Mutating an antibody Fv against a guanylate cyclase domain-containing protein

The target, from a guanylate cyclase domain-containing protein of the Terrabacteria group: MQTELPTGTVTFLFTDVEESTRLLAELGTAEYAEALQGHRVVIRAALATHGGSEVDTQGDAFFCAFASARAAVACAETVQSSLAAGPIRVRIGIHTGEALVVDHHYVGID

The starting antibody Fv: VH: DVQLQESGPSLVKPSQTLSLTCSVTGDSPKFNHASWIRKFPGNRLEYMGYVDSSGSTNYNPSLKSRISITRDTSKNQYYLDLNSVTTEDTATYYCANLQRFYWGQGTLVTVSA VL: DIVLTQSPATLSVTPGNSVSLSCRASQSVIAPLHWYQQKSHESPRLLIKFVFLRSSGIPSRFSGSGSGTDFTLSINSVETEDFGMYFCQQGYTATVTFGGGTKLEIK

This is the structural model for those sequences.
């Protein structure tokens, strides 16, 4: 089962792959797809380590939620460290806002 | 096909500098990172360091005073220099791209008087 | 540096039996934990990357598991071509480290 989504004051973490068009051209479709698999394993392991929840994943982008901003920042640092040795790099954005969960989805996010 | 090939002397005397070359062929636009790893007698692997596409390096702290890793992008070659070698530096030396998991064949270097 | 401790150092097995090889890290390596096979006079061959992901061309009898500090390479129904050295490697820190290896040999 999915980890419970936090409510109230929630910190969101977003990722997407930097320069994905260039990487695809450099690596080719098959190798890029394999590199994306590795990057997903990294992000999910970092979420588990720092108590984050995967809200949604669209292609090469992650949308994650944390109960605290400190945990989200620590997760971002772990992701960047873990990916530094590989071909995939990500941009990470962090935002805190008030959120309500209905049927395992956020509504009214800032 | 990407291929990495190590070359250099197979025998080096103590106190000399061990110098090796890694030549990359078959996929030069995509290869932009080179690591050196060595395997000692007894099958222990040791990461030595890398140089990336910007020329930035990272060295194993145990070798930092003796190691230099450089590159020549026009030749698609990477170089290892290890100064002041002793018999403890006898090993098979590999170049590799650990980001994409390509390895060279390895070259045995023996350090003896 | 992150120390990777592999056990057992040597594993004797009759072909057809299944085995598990252990790799323990001195601190969490998150996900960049990879497994290689190395036969005599050959370069390391990547088996498993990022704990779980089988490299292209690797038979399905090889699998990886684990998290945090404890990782396992499993070989279901060992074949004669599987004998050799097995290494784990972490890529979490800038200074990459390797485990001491497990020798898989015929019983």
């Amino acid at each position: 089962m999915q980890t419970e989504l936090p409510t109230g004051t929630v910190t969101f973490l977003f990722t997407d792959v930097e320069e994905s068009t260039r990487l695809l051209a450099e690596l080719g479709t098959a190798e890029y797809a394999e590199a994306l698999q590795g990057h997903r394993v990294v992000i999910r392991a970092a979420l588990a380590t720092h108590g984050g929840s995967e809200v949604d994943t669209q292609g090469d982008a992650f949308f994650c939620a944390f109960a605290s901003a400190r945990a989200a920042v620590a997760c971002a640092e772990t992701v960047q460290s873990s990916l530094a040795a590989g071909p995939i790099r990500v941009r990470i954005g962090i935002h805190t806002g008030e959120a309500l969960v209905v049927d395992h989805h956020y509504v009214g996010i800032d | 096909d990407v291929q990495l090939q190590e070359s250099g002397p197979s025998l080096v005397k103590p106190s000399q500098t061990l110098s090796l070359t890694c030549s990359v062929t078959g996929d030069s636009p995509k290869f932009n990172h080179a690591s050196w790893i060595r395997k000692f007698p007894g099958n222990r692997l040791e990461y030595m360091g890398y140089v990336d596409s910007s020329g930035s390096t990272n060295y194993n702290p145990s070798l930092k005073s003796r190691i230099s890793i450089t590159r020549d992008t026009s030749k698609n070659q990477y170089y290892l220099d290890l100064n002041s070698v002793t018999t403890e530096d006898t090993a098979t030396y590999y170049c590799a791209n650990l980001q994409r998991f390509y390895w060279g064949q390895g070259t045995l270097v023996t350090v003896s008087a | 540096d992150i120390v990777l401790t592999q056990s057992p150092a040597t594993l004797s097995v009759t072909p057809g039996n299944s085995v598990s090889l252990s790799c323990r890290a001195s601190q969490s390596v998150i996900a960049p934990l990879h497994w290689y096979q190395q036969k005599s006079h050959e370069s390391p061959r990547l088996l498993i990357k990022f704990v779980f992901l089988r490299s292209s061309g690797i038979p399905s009898r090889f699998s990886g598991s684990g998290s945090g500090t404890d990782f396992t390479l499993s070989i279901n129904s060992v074949e004669t071509e599987d004998f050799g050295m097995y290494f784990c490697q972490q890529g979490y820190t800038a200074t990459v480290t390797f485990g001491g290896g497990t020798k898989l040999e015929i019983k």

All structures and outcomes here were computed rather than measured, so every statement about binding is a prediction. Binder residues carry H: or L: for the heavy or light chain and are numbered sequentially along each; target residues have no prefix.

The site consisted of a helical surface and an adjoining loop. In the starting model, the light chain covered the helical residues Gln37, Gly38, Val41, Val42, Ala45, Thr78, Ser81 and Ser82 and formed a salt bridge with Glu34. The heavy chain met Glu26, Leu27 and Glu31, along with Ala85 and Gly86 in the loop. Each step mutated the working design, meaning the best found up to that point.

1. Mutating L:Ala94 to Leu gave no appreciable predicted change from the starting design. Neither side chain at this CDR-L3 position kept up a contact with the target, so the extra hydrophobic bulk presumably had nothing to bury against. Alanine was retained.

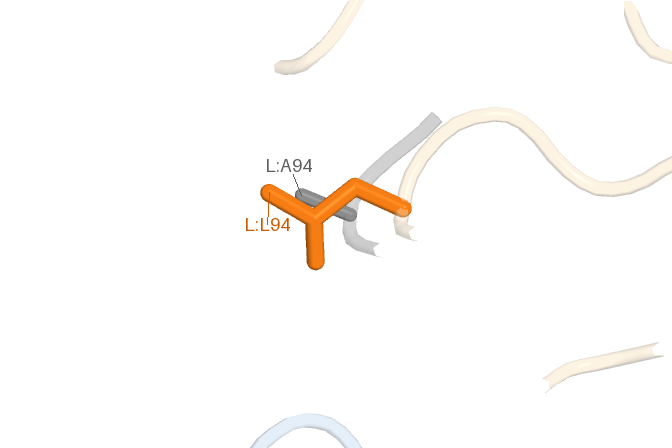
L:Ala94 to Leu, with the old side chain gray and the new one orange; target residues, blue in the close-ups, are too distant to appear here. Only one of the repeated predictions is pictured each time, with dashes for its possible hydrogen bonds; the text counts only contacts that most of the models share.

2. The binder carrying L:Ala31 to Pro and L:Ser56 to Thr was predicted to underperform the working design by a wide margin. L:Ala31 had rested against Val41 and Val42, whereas L:Ser56 only grazed Glu34. The variant could not be placed reliably on the target. Proline may have distorted CDR-L1 or crowded the valines, but the two mutations were not tested separately. Both were discarded.

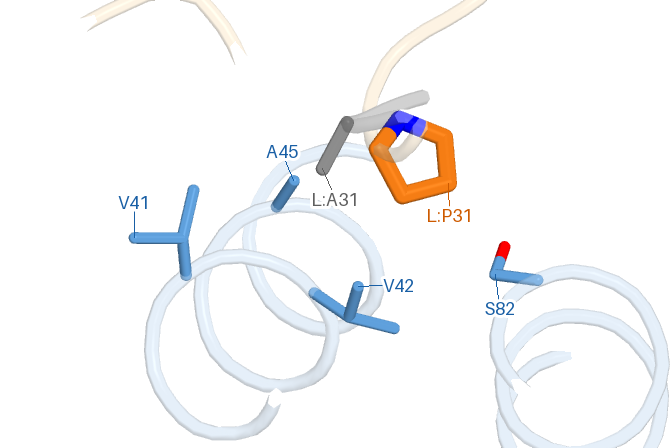
L:Ala31 to Pro, overlaid on the earlier pose beside Val41, Val42, Ala45 and Ser82.

3. Given L:Tyr92 to Thr, the model expected greatly diminished binding. The CDR-L3 tyrosine had lain against Ser81 and Ser82, and without it no dependable binding arrangement emerged. A short, branched threonine probably could not cover the helical surface spanned by the ring. Tyrosine stayed.

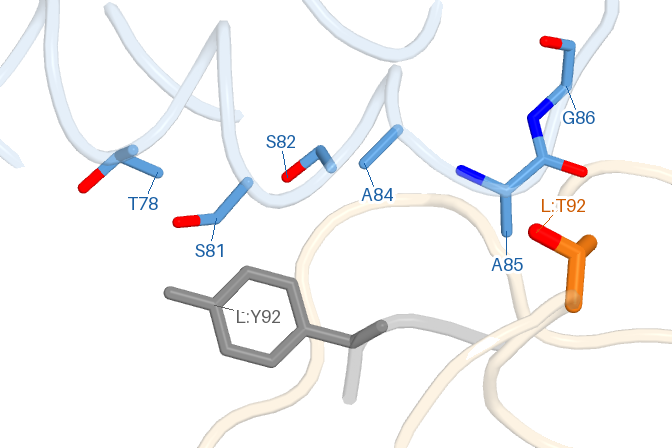
L:Tyr92 to Thr, overlaid on the earlier pose near Thr78, Ser81, Ser82 and Ala85.

4. After H:Asn32 to Lys and L:Gly91 to Ser, the binder showed a gain in predicted affinity. Neither residue at H:32 held a steady target contact at this stage, and L:Ser91 brushed Ala85 just as glycine had. The contacts therefore did not explain the gain, and neither mutation could be credited alone. Both entered the working design.

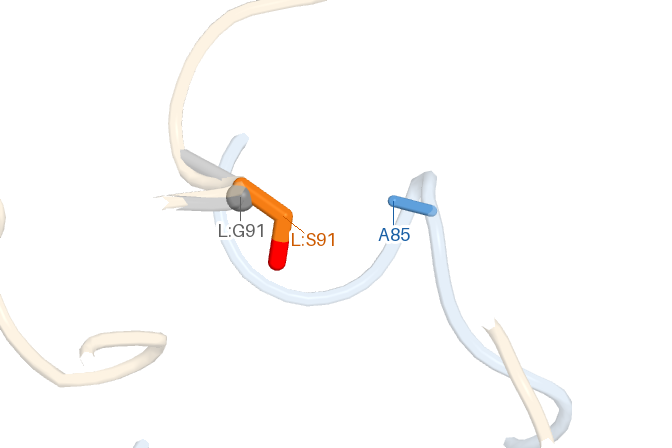
L:Gly91 to Ser, beside target Ala85.

5. Changing H:Gln99 to His left modelled binding about level with the working design. Both CDR-H3 residues sat against Ala85 and Gly86, and histidine added a hydrogen bond to the Ala85 backbone. A new hydrogen bond need not give a net benefit, since its partners must give up bonds to water. Glutamine was kept.

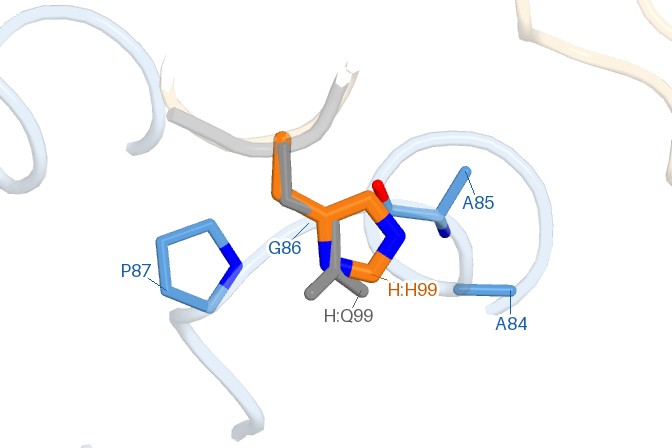
H:Gln99 to His, with target Ala84, Ala85, Gly86 and Pro87.

6. The binder carrying L:Ile30 to Ser outperformed the working design in predicted binding. In CDR-L1, isoleucine had pressed against Ala45, Thr49 and Thr78, while serine only skimmed Ala45, Ala46, Thr78 and Ser82. The smaller, polar side chain may have relieved crowding against the helices, although the contacts alone did not establish this. Serine was carried forward.

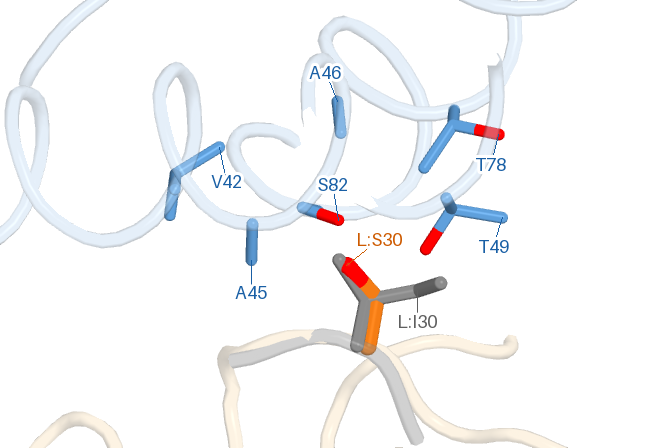
L:Ile30 to Ser, among target Ala45, Ala46, Thr49, Thr78 and Ser82.

7. Given H:His33 to Arg, binding was expected to be essentially unaltered. The CDR-H1 histidine had no lasting target contact, and the longer arginine brought its positive charge near the target's Arg89. Any repulsion was apparently weak or offset elsewhere. Histidine remained.

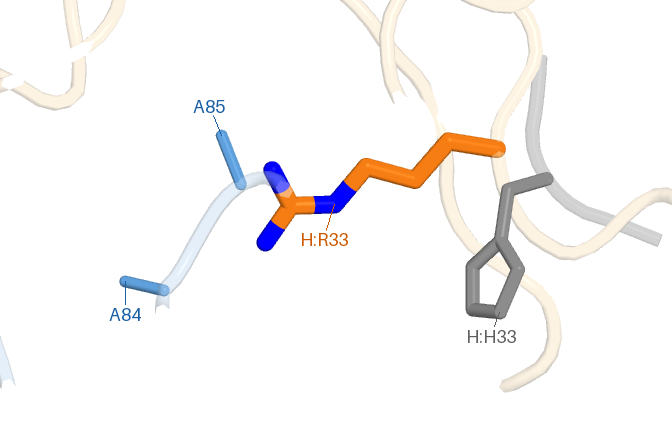
H:His33 to Arg, with target Ala84 and Ala85.

8. After H:Arg100 to Leu, predicted affinity rose above that of the working design. The CDR-H3 arginine had formed a salt bridge with Glu31; leucine instead nestled against the nonpolar Leu27 and Pro87. Glu31 found new partners, gaining a salt bridge from H:Lys30 and a hydrogen bond from H:Tyr102, and H:Lys30 also came against Leu27. The benefit plausibly arose from adding hydrophobic contact while keeping the glutamate paired. Leucine was adopted.

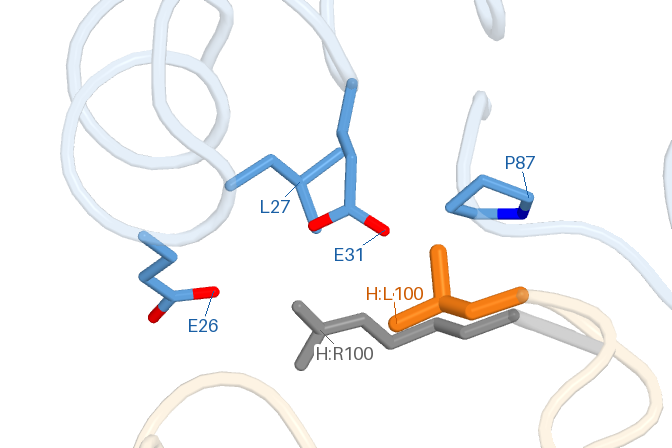
H:Arg100 to Leu, with target Glu26, Leu27, Glu31 and Pro87.

9. Mutating L:Pro32 to Gln caused a large predicted regression. Glutamine preserved proline's contact with Ser82 and even hydrogen-bonded to its backbone. However, L:Ala31 lost Val41 and Val42, and L:Tyr92 lost Ser81. The compact, rigid proline probably helped hold these neighbours against the target, and it was retained.

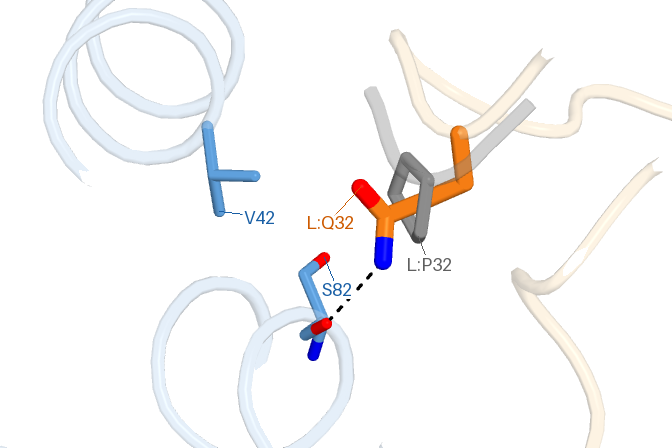
L:Pro32 to Gln, near target Val42 and Ser82.

10. With L:Leu53 to Phe, the binder fell far short of the working design in computed binding. The CDR-L2 leucine had contacted both Gln37 and Val41, but phenylalanine kept only Gln37. Both side chains are hydrophobic, so shape was the likely difference, with branched leucine fitting against the valine better than a flat ring. The mutation was dropped.

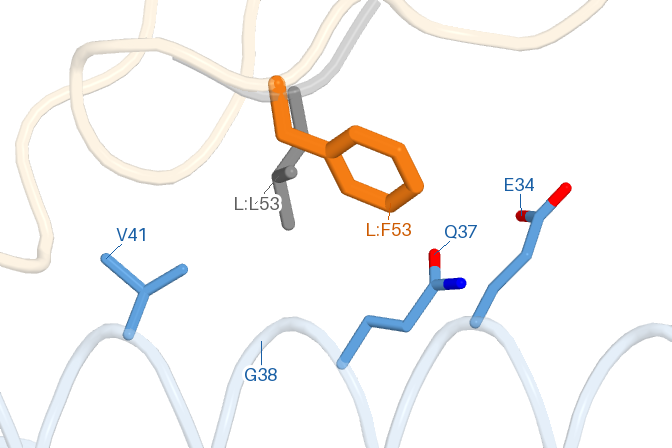
L:Leu53 to Phe, with target Glu34, Gln37, Gly38 and Val41.

11. Given H:Leu98 to Pro and L:Leu53 to Asn, the model expected much weaker binding. H:Leu98 had only grazed Ala85, while proline lay against Gly86 and Pro87; L:Asn53 lost leucine's hold on Gln37 and Val41. The binder also shifted on the target. H:Phe31 met Glu31, H:His33 hydrogen-bonded to Glu26, and H:Lys32 now merely rested against Glu26, with which it formed a salt bridge in the working design. The H:Lys30 bridge to Glu31 and the H:Gln99 hydrogen bond to the Gly86 backbone disappeared too. These losses seemed to outweigh the new contacts, though each mutation's share was unknown. Neither was kept.

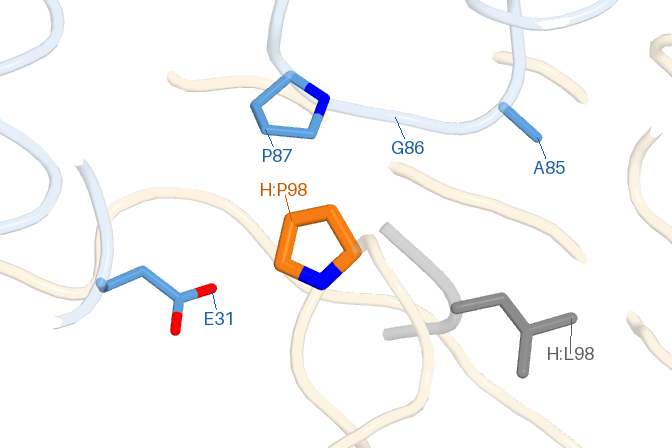
H:Leu98 to Pro, with target Glu31, Ala85, Gly86 and Pro87.

12. After H:Gln99 to Asn and L:Leu53 to His, the binder showed a steep loss in predicted affinity. Glutamine had lain along Ala85, Gly86 and Pro87, bonding to the Gly86 backbone, while leucine covered Gln37 and Val41. The variant's placement was too uncertain to assign contacts. Asparagine may have been too short for the loop, or histidine ill suited to Val41, or both. The working design was unchanged.

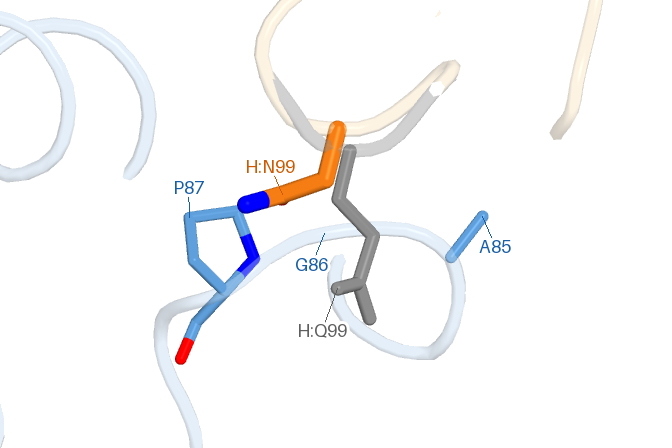
H:Gln99 to Asn, overlaid on the earlier pose beside Ala85, Gly86 and Pro87.

13. Combining L:Pro32 to Glu with L:Phe50 to Gly brought a severe predicted regression. Proline had contacted Ser82, and phenylalanine had covered Gly38, Val41 and Val42; the variant yielded no trustworthy complex. A helical glycine such as Gly38 leaves room for a ring to lie close, so removing the phenylalanine may have left a gap. Replacing the proline had already been costly in step 9, however, so either mutation could have been responsible. Both were rejected.

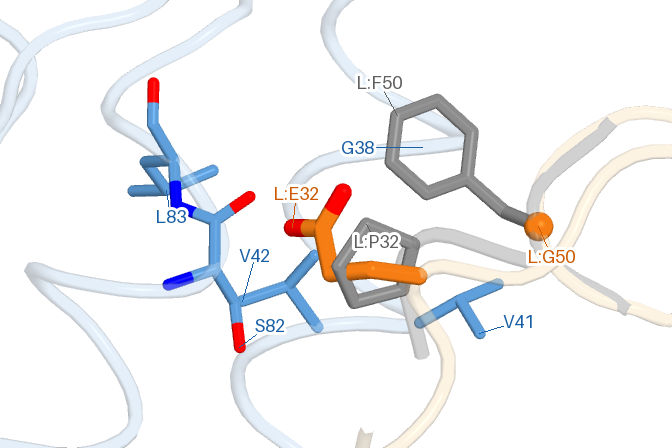
L:Phe50 to Gly and L:Pro32 to Glu, overlaid on the earlier pose near Gly38, Val41, Val42 and Ser82.

14. The binder carrying H:Phe31 to Val and L:Tyr92 to Phe roughly matched the working design in predicted binding. Neither residue at H:31 engaged the target consistently. L:Phe92 reproduced tyrosine's contacts with Thr78, Ser81 and Ser82, which, together with step 3, suggested that the ring mattered more than the hydroxyl. The pair was not carried forward.

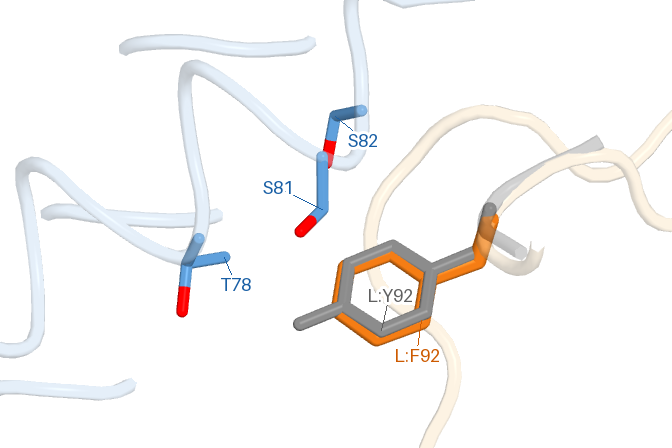
L:Tyr92 to Phe, with target Thr78, Ser81 and Ser82.

15. Given L:Leu53 to Glu and L:Tyr92 to Leu, binding was expected to be sharply diminished. Leucine had covered Gln37 and Val41, and tyrosine had covered Thr78, Ser81 and Ser82, but the variant had no reliable bound position. Either a charge beside nonpolar Val41 or the loss of the ring could have contributed. Neither mutation was kept.

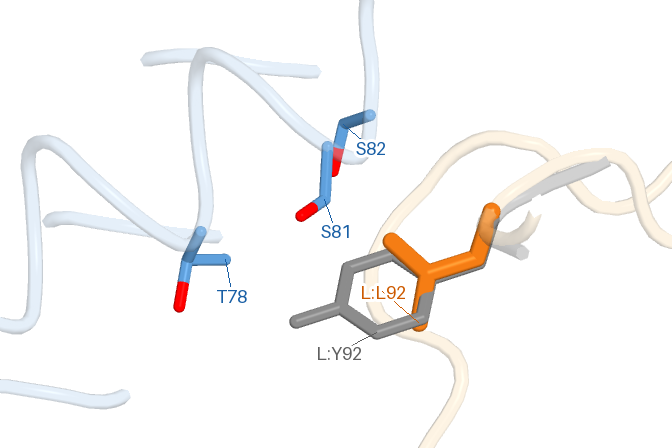
L:Tyr92 to Leu, overlaid on the earlier pose beside Thr78, Ser81 and Ser82.

The best design overall came from step 8 and carried H:Asn32 to Lys, H:Arg100 to Leu, L:Ile30 to Ser and L:Gly91 to Ser. It was predicted to bind far better than the starting Fv, and its interface was modelled with confidence.

Its sequence was: VH: DVQLQESGPSLVKPSQTLSLTCSVTGDSPKFKHASWIRKFPGNRLEYMGYVDSSGSTNYNPSLKSRISITRDTSKNQYYLDLNSVTTEDTATYYCANLQLFYWGQGTLVTVSA VL: DIVLTQSPATLSVTPGNSVSLSCRASQSVSAPLHWYQQKSHESPRLLIKFVFLRSSGIPSRFSGSGSGTDFTLSINSVETEDFGMYFCQQSYTATVTFGGGTKLEIK

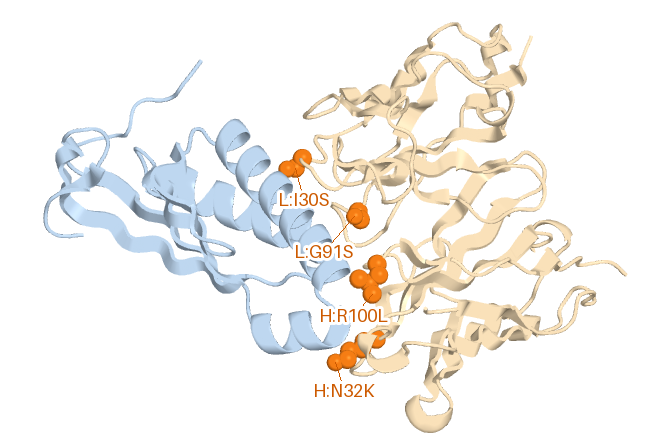
The final complex, with the target pale blue, the binder pale orange and side chains that differ from the start shown as orange spheres.

On the target's helices, the predictions favored closely fitted, largely nonpolar side chains. L:Ala31, L:Phe50, L:Phe52 and L:Leu53 surrounded Val41, L:Pro32 met Ser82, and an aromatic ring at L:92 covered Thr78, Ser81 and Ser82. At L:30, small serine was preferred to isoleucine. Along the loop, glutamine or histidine at H:99 could bond to the backbone, while hydrophobic H:Leu100 spanned Pro87 and Leu27. The target's glutamates were paired with lysines: Glu26 with H:Lys32, Glu34 with framework L:Lys49, and Glu31 with H:Lys30, aided by H:Tyr102.

The predictions disfavored phenylalanine at L:53, glutamine at L:32 and threonine at L:92, each tested alone. Every other variant that replaced L:Leu53 or L:Pro32, removed the ring at L:50 or L:92, or put proline at L:31 also fared badly, although each carried a second mutation. Overall, they favored preserving the light chain's fit around Val41 and Ser82 over adding a hydrogen bond or more bulk there.